User: The target is the DUF3263 domain-containing protein from Rhodococcus, possibly just one domain of it, and the binder is an antibody Fv.

Target: MINDSVIEDAQVIEFARRWLPYGGGTTGDLLVEFGMTPACYVARLRKILAGPAGQCLDPQLRADLDRFVAVRSARN

Starting design: VH: QVQLVQSGAEVKKPGASVKVSCKASGYTSTKYVIHWVRQAPGQGLEYMGWINFKRGRTNYAQKFQGRVTMTRDTSISTVYMEVRRLRSDDTAVYYCATGGDALDVWGQGTLVTVSS VL: DIVMTQSPSSLSASVGDRVTITCRASQNIDNYLHWYQHEPGKAPKLLIYAASRLQGGVTSRFSGSGSGTDFTLTISTLQPEDFATYYCLQTDELPFTFGGGTKVDIK

How does this design sit on the target?

Model: All structures and binding effects here are computed predictions, not measurements. Numbering runs sequentially along each chain.

Heavy K31, V33 and W50 gather around the target's helical L31 and V32, while heavy G100 makes a backbone hydrogen bond with target G28. Light CDR-L3 lies across target T27, L31, T37 and A39, and CDR-L1 reaches P38, R72 and R75.

User: True or false: the swap light N28Q, in CDR-L1, changes predicted binding very little.

Model: True. Both amides rest against target R75, so the extra methylene seems to add little. The salt bridge from light D92 to R75 disappears without evident cost. The starting design remains the parent sequence.

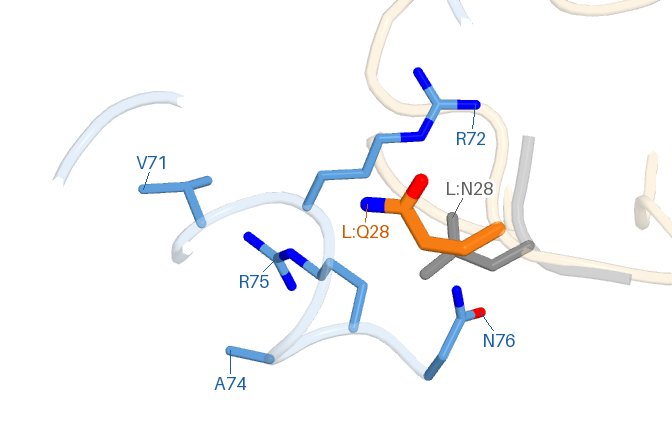
Light N28Q near target V71, R72 and R75, with the old side chain gray, the new one orange and target residues blue. Each close-up shows one of several predicted models, with close polar atoms joined by dashes; the text goes by what most predictions agree on, which may be fewer bonds.

User: Does heavy R57K, in CDR-H2, leave predicted binding unchanged?

Model: Yes, essentially. Arginine forms a salt bridge with target D4 and a hydrogen bond to the F34 backbone, whereas lysine simply leans on D4. Heavy N52 also loses its bond to the target V32 backbone. These polar links apparently contribute little, and the parent sequence stays.

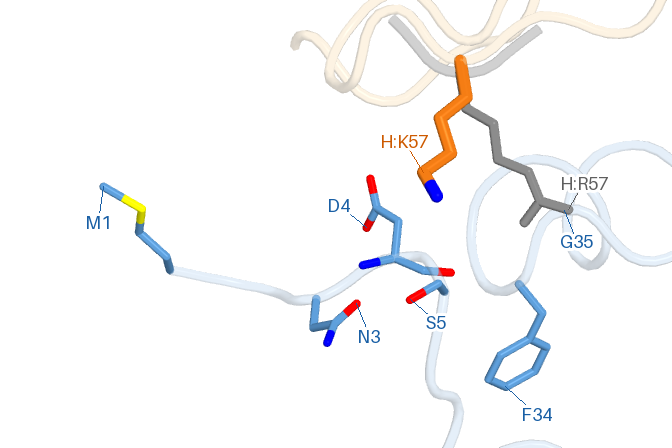
Heavy R57K with target D4, F34 and G35.

User: Is light D92Y, in CDR-L3, predicted to help or hurt?

Model: It helps in the prediction. Aspartate's salt bridge with target R75 and the backbone bond to T37 go, but the backbone bond with A39 survives. Tyrosine settles against P38 and A39, small nonpolar residues that plausibly suit a ring better than a charge. This mutant becomes the parent sequence.

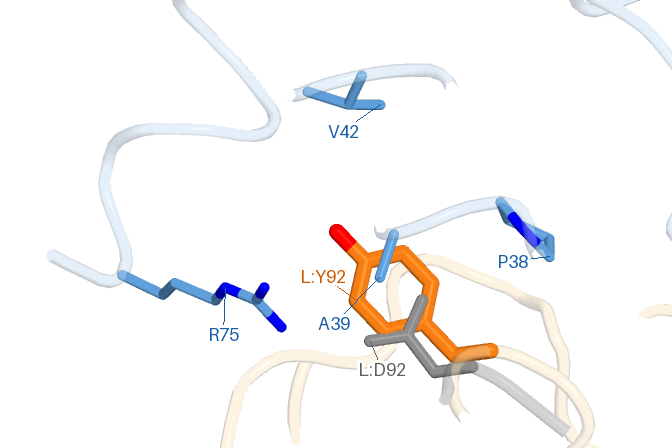
Light D92Y with target P38, A39, V42 and R75.

User: Is light Q27W, in CDR-L1, expected to increase affinity?

Model: Yes, an increase is expected. Glutamine only grazes target R75, while the broad indole lies against both S73 and R75. Light Y92 now reaches S73 too and hydrogen bonds to its backbone, so the two aromatics may secure this terminal loop together. The swap joins the parent sequence.

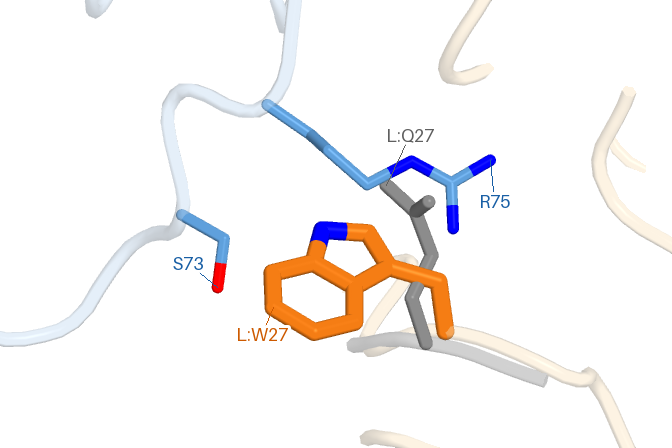
Light Q27W with target S73 and R75.

User: Does the light Y92F mutant hold the target more tightly?

Model: Seemingly not; its predicted grip loosens. Phenylalanine keeps the contacts with target P38 and A39, but has no hydroxyl to bond to the S73 backbone. Both this ring and light W27 lose touch with S73, suggesting that the hydroxyl holds the loop in place. Y92 stays.

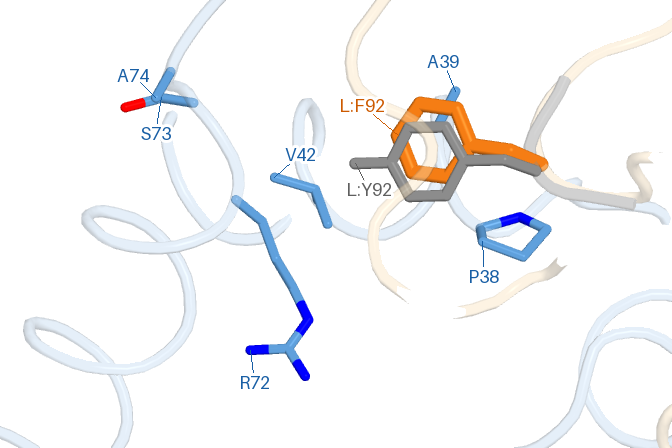
Light Y92F with target P38, A39 and S73.

User: How would light T91E, in CDR-L3, change the interaction?

Model: It would weaken it, by prediction. Threonine hydrogen bonds to target T27 through both side chain and backbone, and glutamate retains only the backbone bond. Light W27 and Y92 also slip off S73. A long, charged side chain probably fits poorly against the T27 helix, so T91 stays.

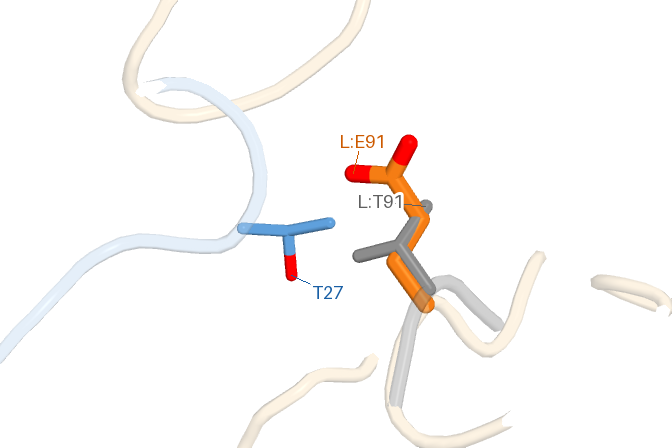
Light T91E with target T27.

User: True or false: light E93D, in CDR-L3, changes predicted binding very little.

Model: False; predicted binding improves. Glutamate touches target A39 and forms a salt bridge with R75. Aspartate keeps both, nestles against R75 and adds a hydrogen bond to T37, while light W27 moves from R75 to A74. The shorter chain seems to position the charge where it serves two partners. D93 enters the parent sequence.

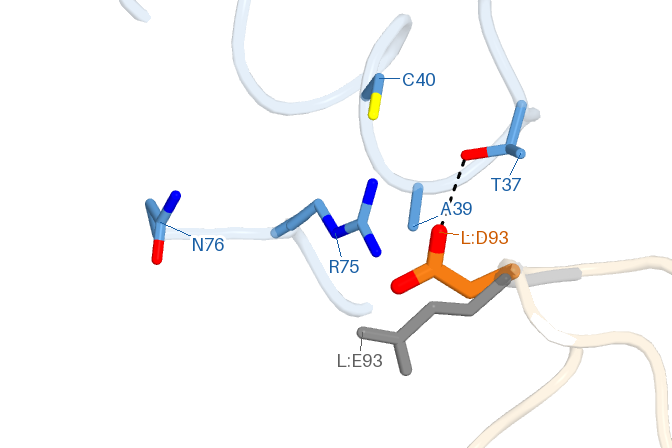
Light E93D with target T37, A39 and R75.

User: Does light D93N leave predicted binding unchanged?

Model: No, it falls sharply. Asparagine has nearly the same shape and preserves the target T37 and A39 contacts, but the neutral amide loses R75. Light W27 also leaves S73 and A74, and light N28 loses its bond to S73. The negative charge likely anchors that whole loop, and D93 is retained.

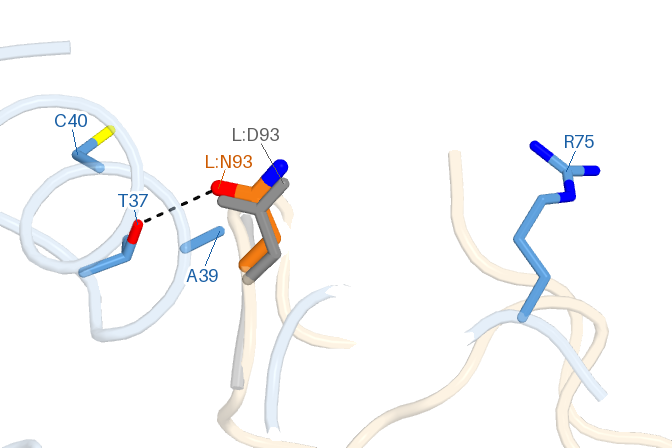
Light D93N with target T37, A39 and R75.

User: With D93 now in the parent sequence, is light Y92F predicted to help or hurt?

Model: It hurts, with a large predicted loss. The ring still meets target P38 and A39, but the S73 hydrogen bond vanishes and light W27 parts from S73 and A74. A new contact between light D30 and target R72 does not compensate. The hydroxyl appears important in both backgrounds, so Y92 remains.

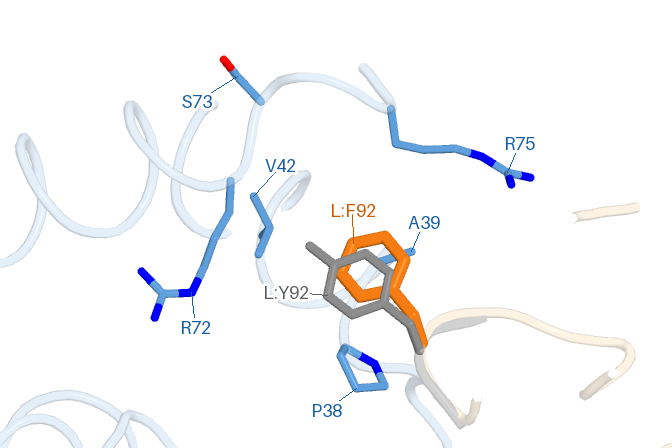
Light Y92F with target P38, A39, S73 and R75.

User: Is heavy R57E expected to increase affinity?

Model: No; little change is expected. In this parent sequence, arginine only brushes target D4 and F34, and glutamate merely skims G35. Heavy R55 gains a bond to the target V32 backbone. Since both lysine and a reversed charge are tolerated, position 57 looks peripheral. R57 stays.

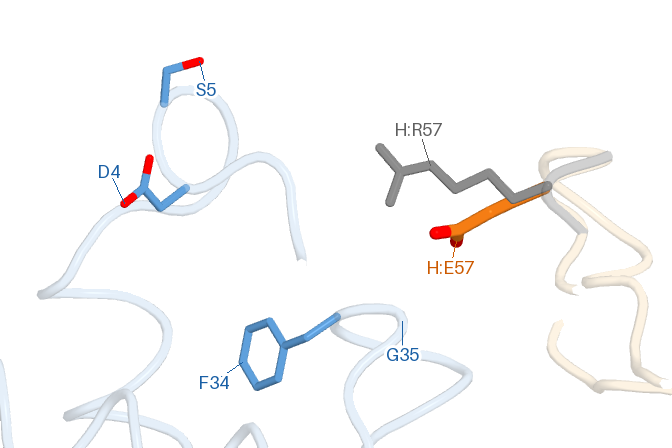
Heavy R57E with target D4, F34 and G35.

User: Does the light Y32S mutant, altered in CDR-L1, hold the target more tightly?

Model: Seemingly not; its predicted grip is much looser. Tyrosine lies against target T26 and P38 and hydrogen bonds to the G25 backbone. Serine also has a hydroxyl, but is presumably too short to reach, and makes no lasting contact. The binder shifts, gaining polar links through heavy K31 and N52 but losing the bond from heavy G100 to target G28. The parent sequence keeps Y32.

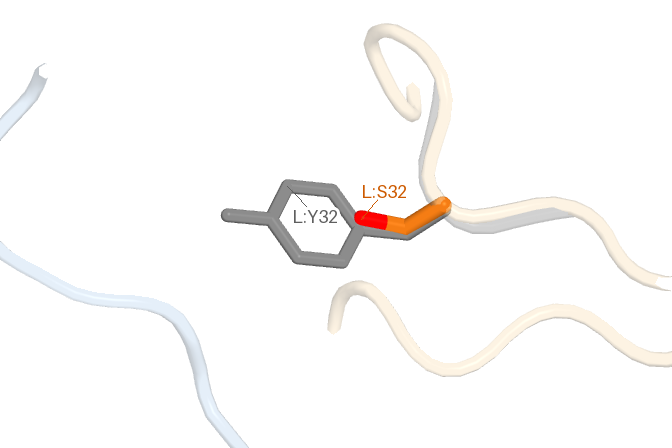
Light Y32S, with the old binder laid onto the new pose and no target residue close enough to draw.

User: How would heavy R55K, in CDR-H2, change the interaction?

Model: It likely wouldn't, according to the prediction. Arginine has no consistent partner on the target, and lysine only just reaches V32 and E33. Exchanging positive side chains at the rim seems to matter little, so the parent sequence is unchanged.

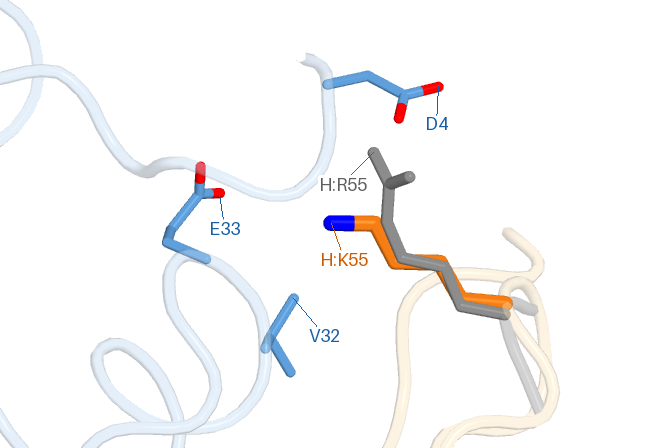
Heavy R55K with target D4, V32 and E33.

User: True or false: light F96N, in CDR-L3, changes predicted binding very little.

Model: False; predicted binding deteriorates greatly. Phenylalanine presses against target T27 and L31, and the smaller, polar asparagine holds neither. This probably leaves a gap on the helix's hydrophobic face. F96 is kept.

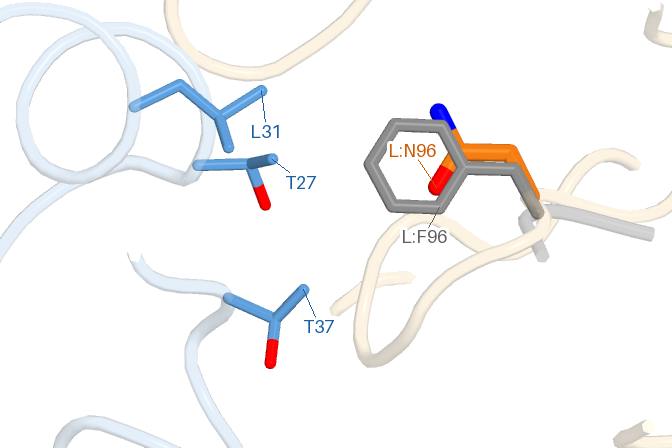
Light F96N with target T27, L31 and T37.

User: Does light Y32R leave predicted binding unchanged?

Model: No, it drops steeply. Arginine reaches target T26 but loses P38 and the G25 hydrogen bond. As with serine, the binder shifts, heavy G100 lets go of target G28, and light W27 leaves S73 and A74. Length alone apparently cannot replace a rigid ring tipped with a hydroxyl. Y32 stays.

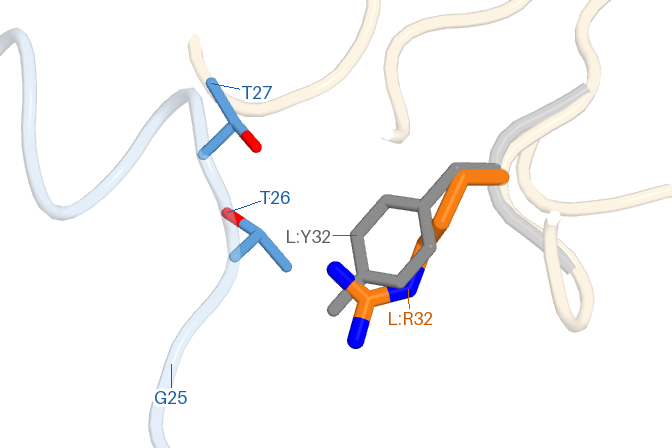
Light Y32R, with the old binder laid onto the new pose, near target G25, T26 and T27.

User: Is light L94E, in CDR-L3, predicted to help or hurt?

Model: It hurts, and the predicted loss is large. Both side chains touch target T37, but the mutant loses the hydrogen bond from its own backbone to R75. Light W27 and N28 also lose contacts with A74 and S73, respectively. A carboxylate may be costly in a spot that leucine fills well, though the contacts leave the cause uncertain. L94 remains.

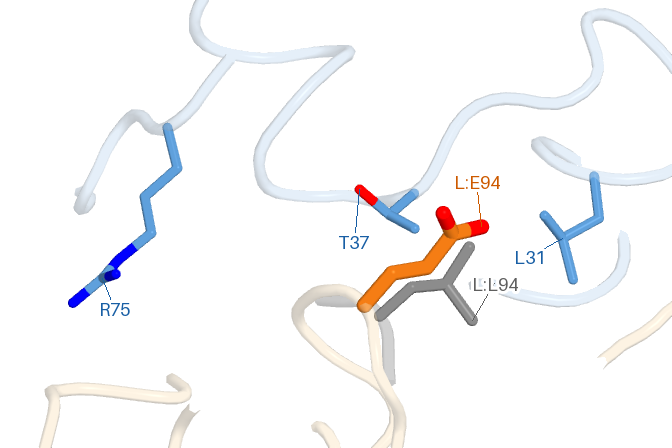
Light L94E with target L31, T37 and R75.

User: Which design comes out best overall?

Model: The one carrying light Q27W, D92Y and E93D. It is predicted to bind far better than the start, and its interface is modelled with confidence.

Final design: VH: QVQLVQSGAEVKKPGASVKVSCKASGYTSTKYVIHWVRQAPGQGLEYMGWINFKRGRTNYAQKFQGRVTMTRDTSISTVYMEVRRLRSDDTAVYYCATGGDALDVWGQGTLVTVSS VL: DIVMTQSPSSLSASVGDRVTITCRASWNIDNYLHWYQHEPGKAPKLLIYAASRLQGGVTSRFSGSGSGTDFTLTISTLQPEDFATYYCLQTYDLPFTFGGGTKVDIK

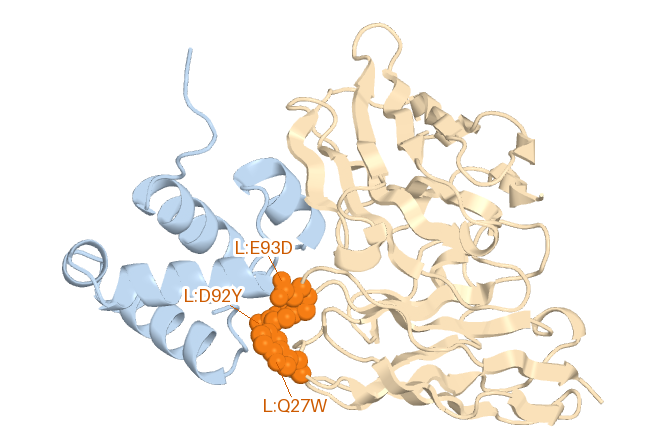
The whole final complex, with the target pale blue, the binder pale orange and side chains that differ from the start as orange spheres.

User: What does this target want from a binder?

Model: The predictions favor a light chain that grips both the region from target G25 to A39 and the loop from S73 to R75. For the first, they favor tyrosine at light 32 against G25, T26 and P38, a small hydrogen-bonding threonine at 91 beside T27, leucine at 94 against T37, and hydrophobic phenylalanine at 96 over T27 and L31.

For the loop, they favor a broad aromatic at light 27, tyrosine at 92 bridging P38 and A39 to S73, and a short acid at 93 linking T37 and R75. Heavy 55 and 57 and light 28 tolerate the swaps tried, while the heavy contacts around target G28, L31 and V32 persist but go untested.

The predictions argue against removing the hydroxyl at light 92, neutralizing 93, putting glutamate at 91 or 94, or trading the rings at 32 and 96 for polar or charged side chains.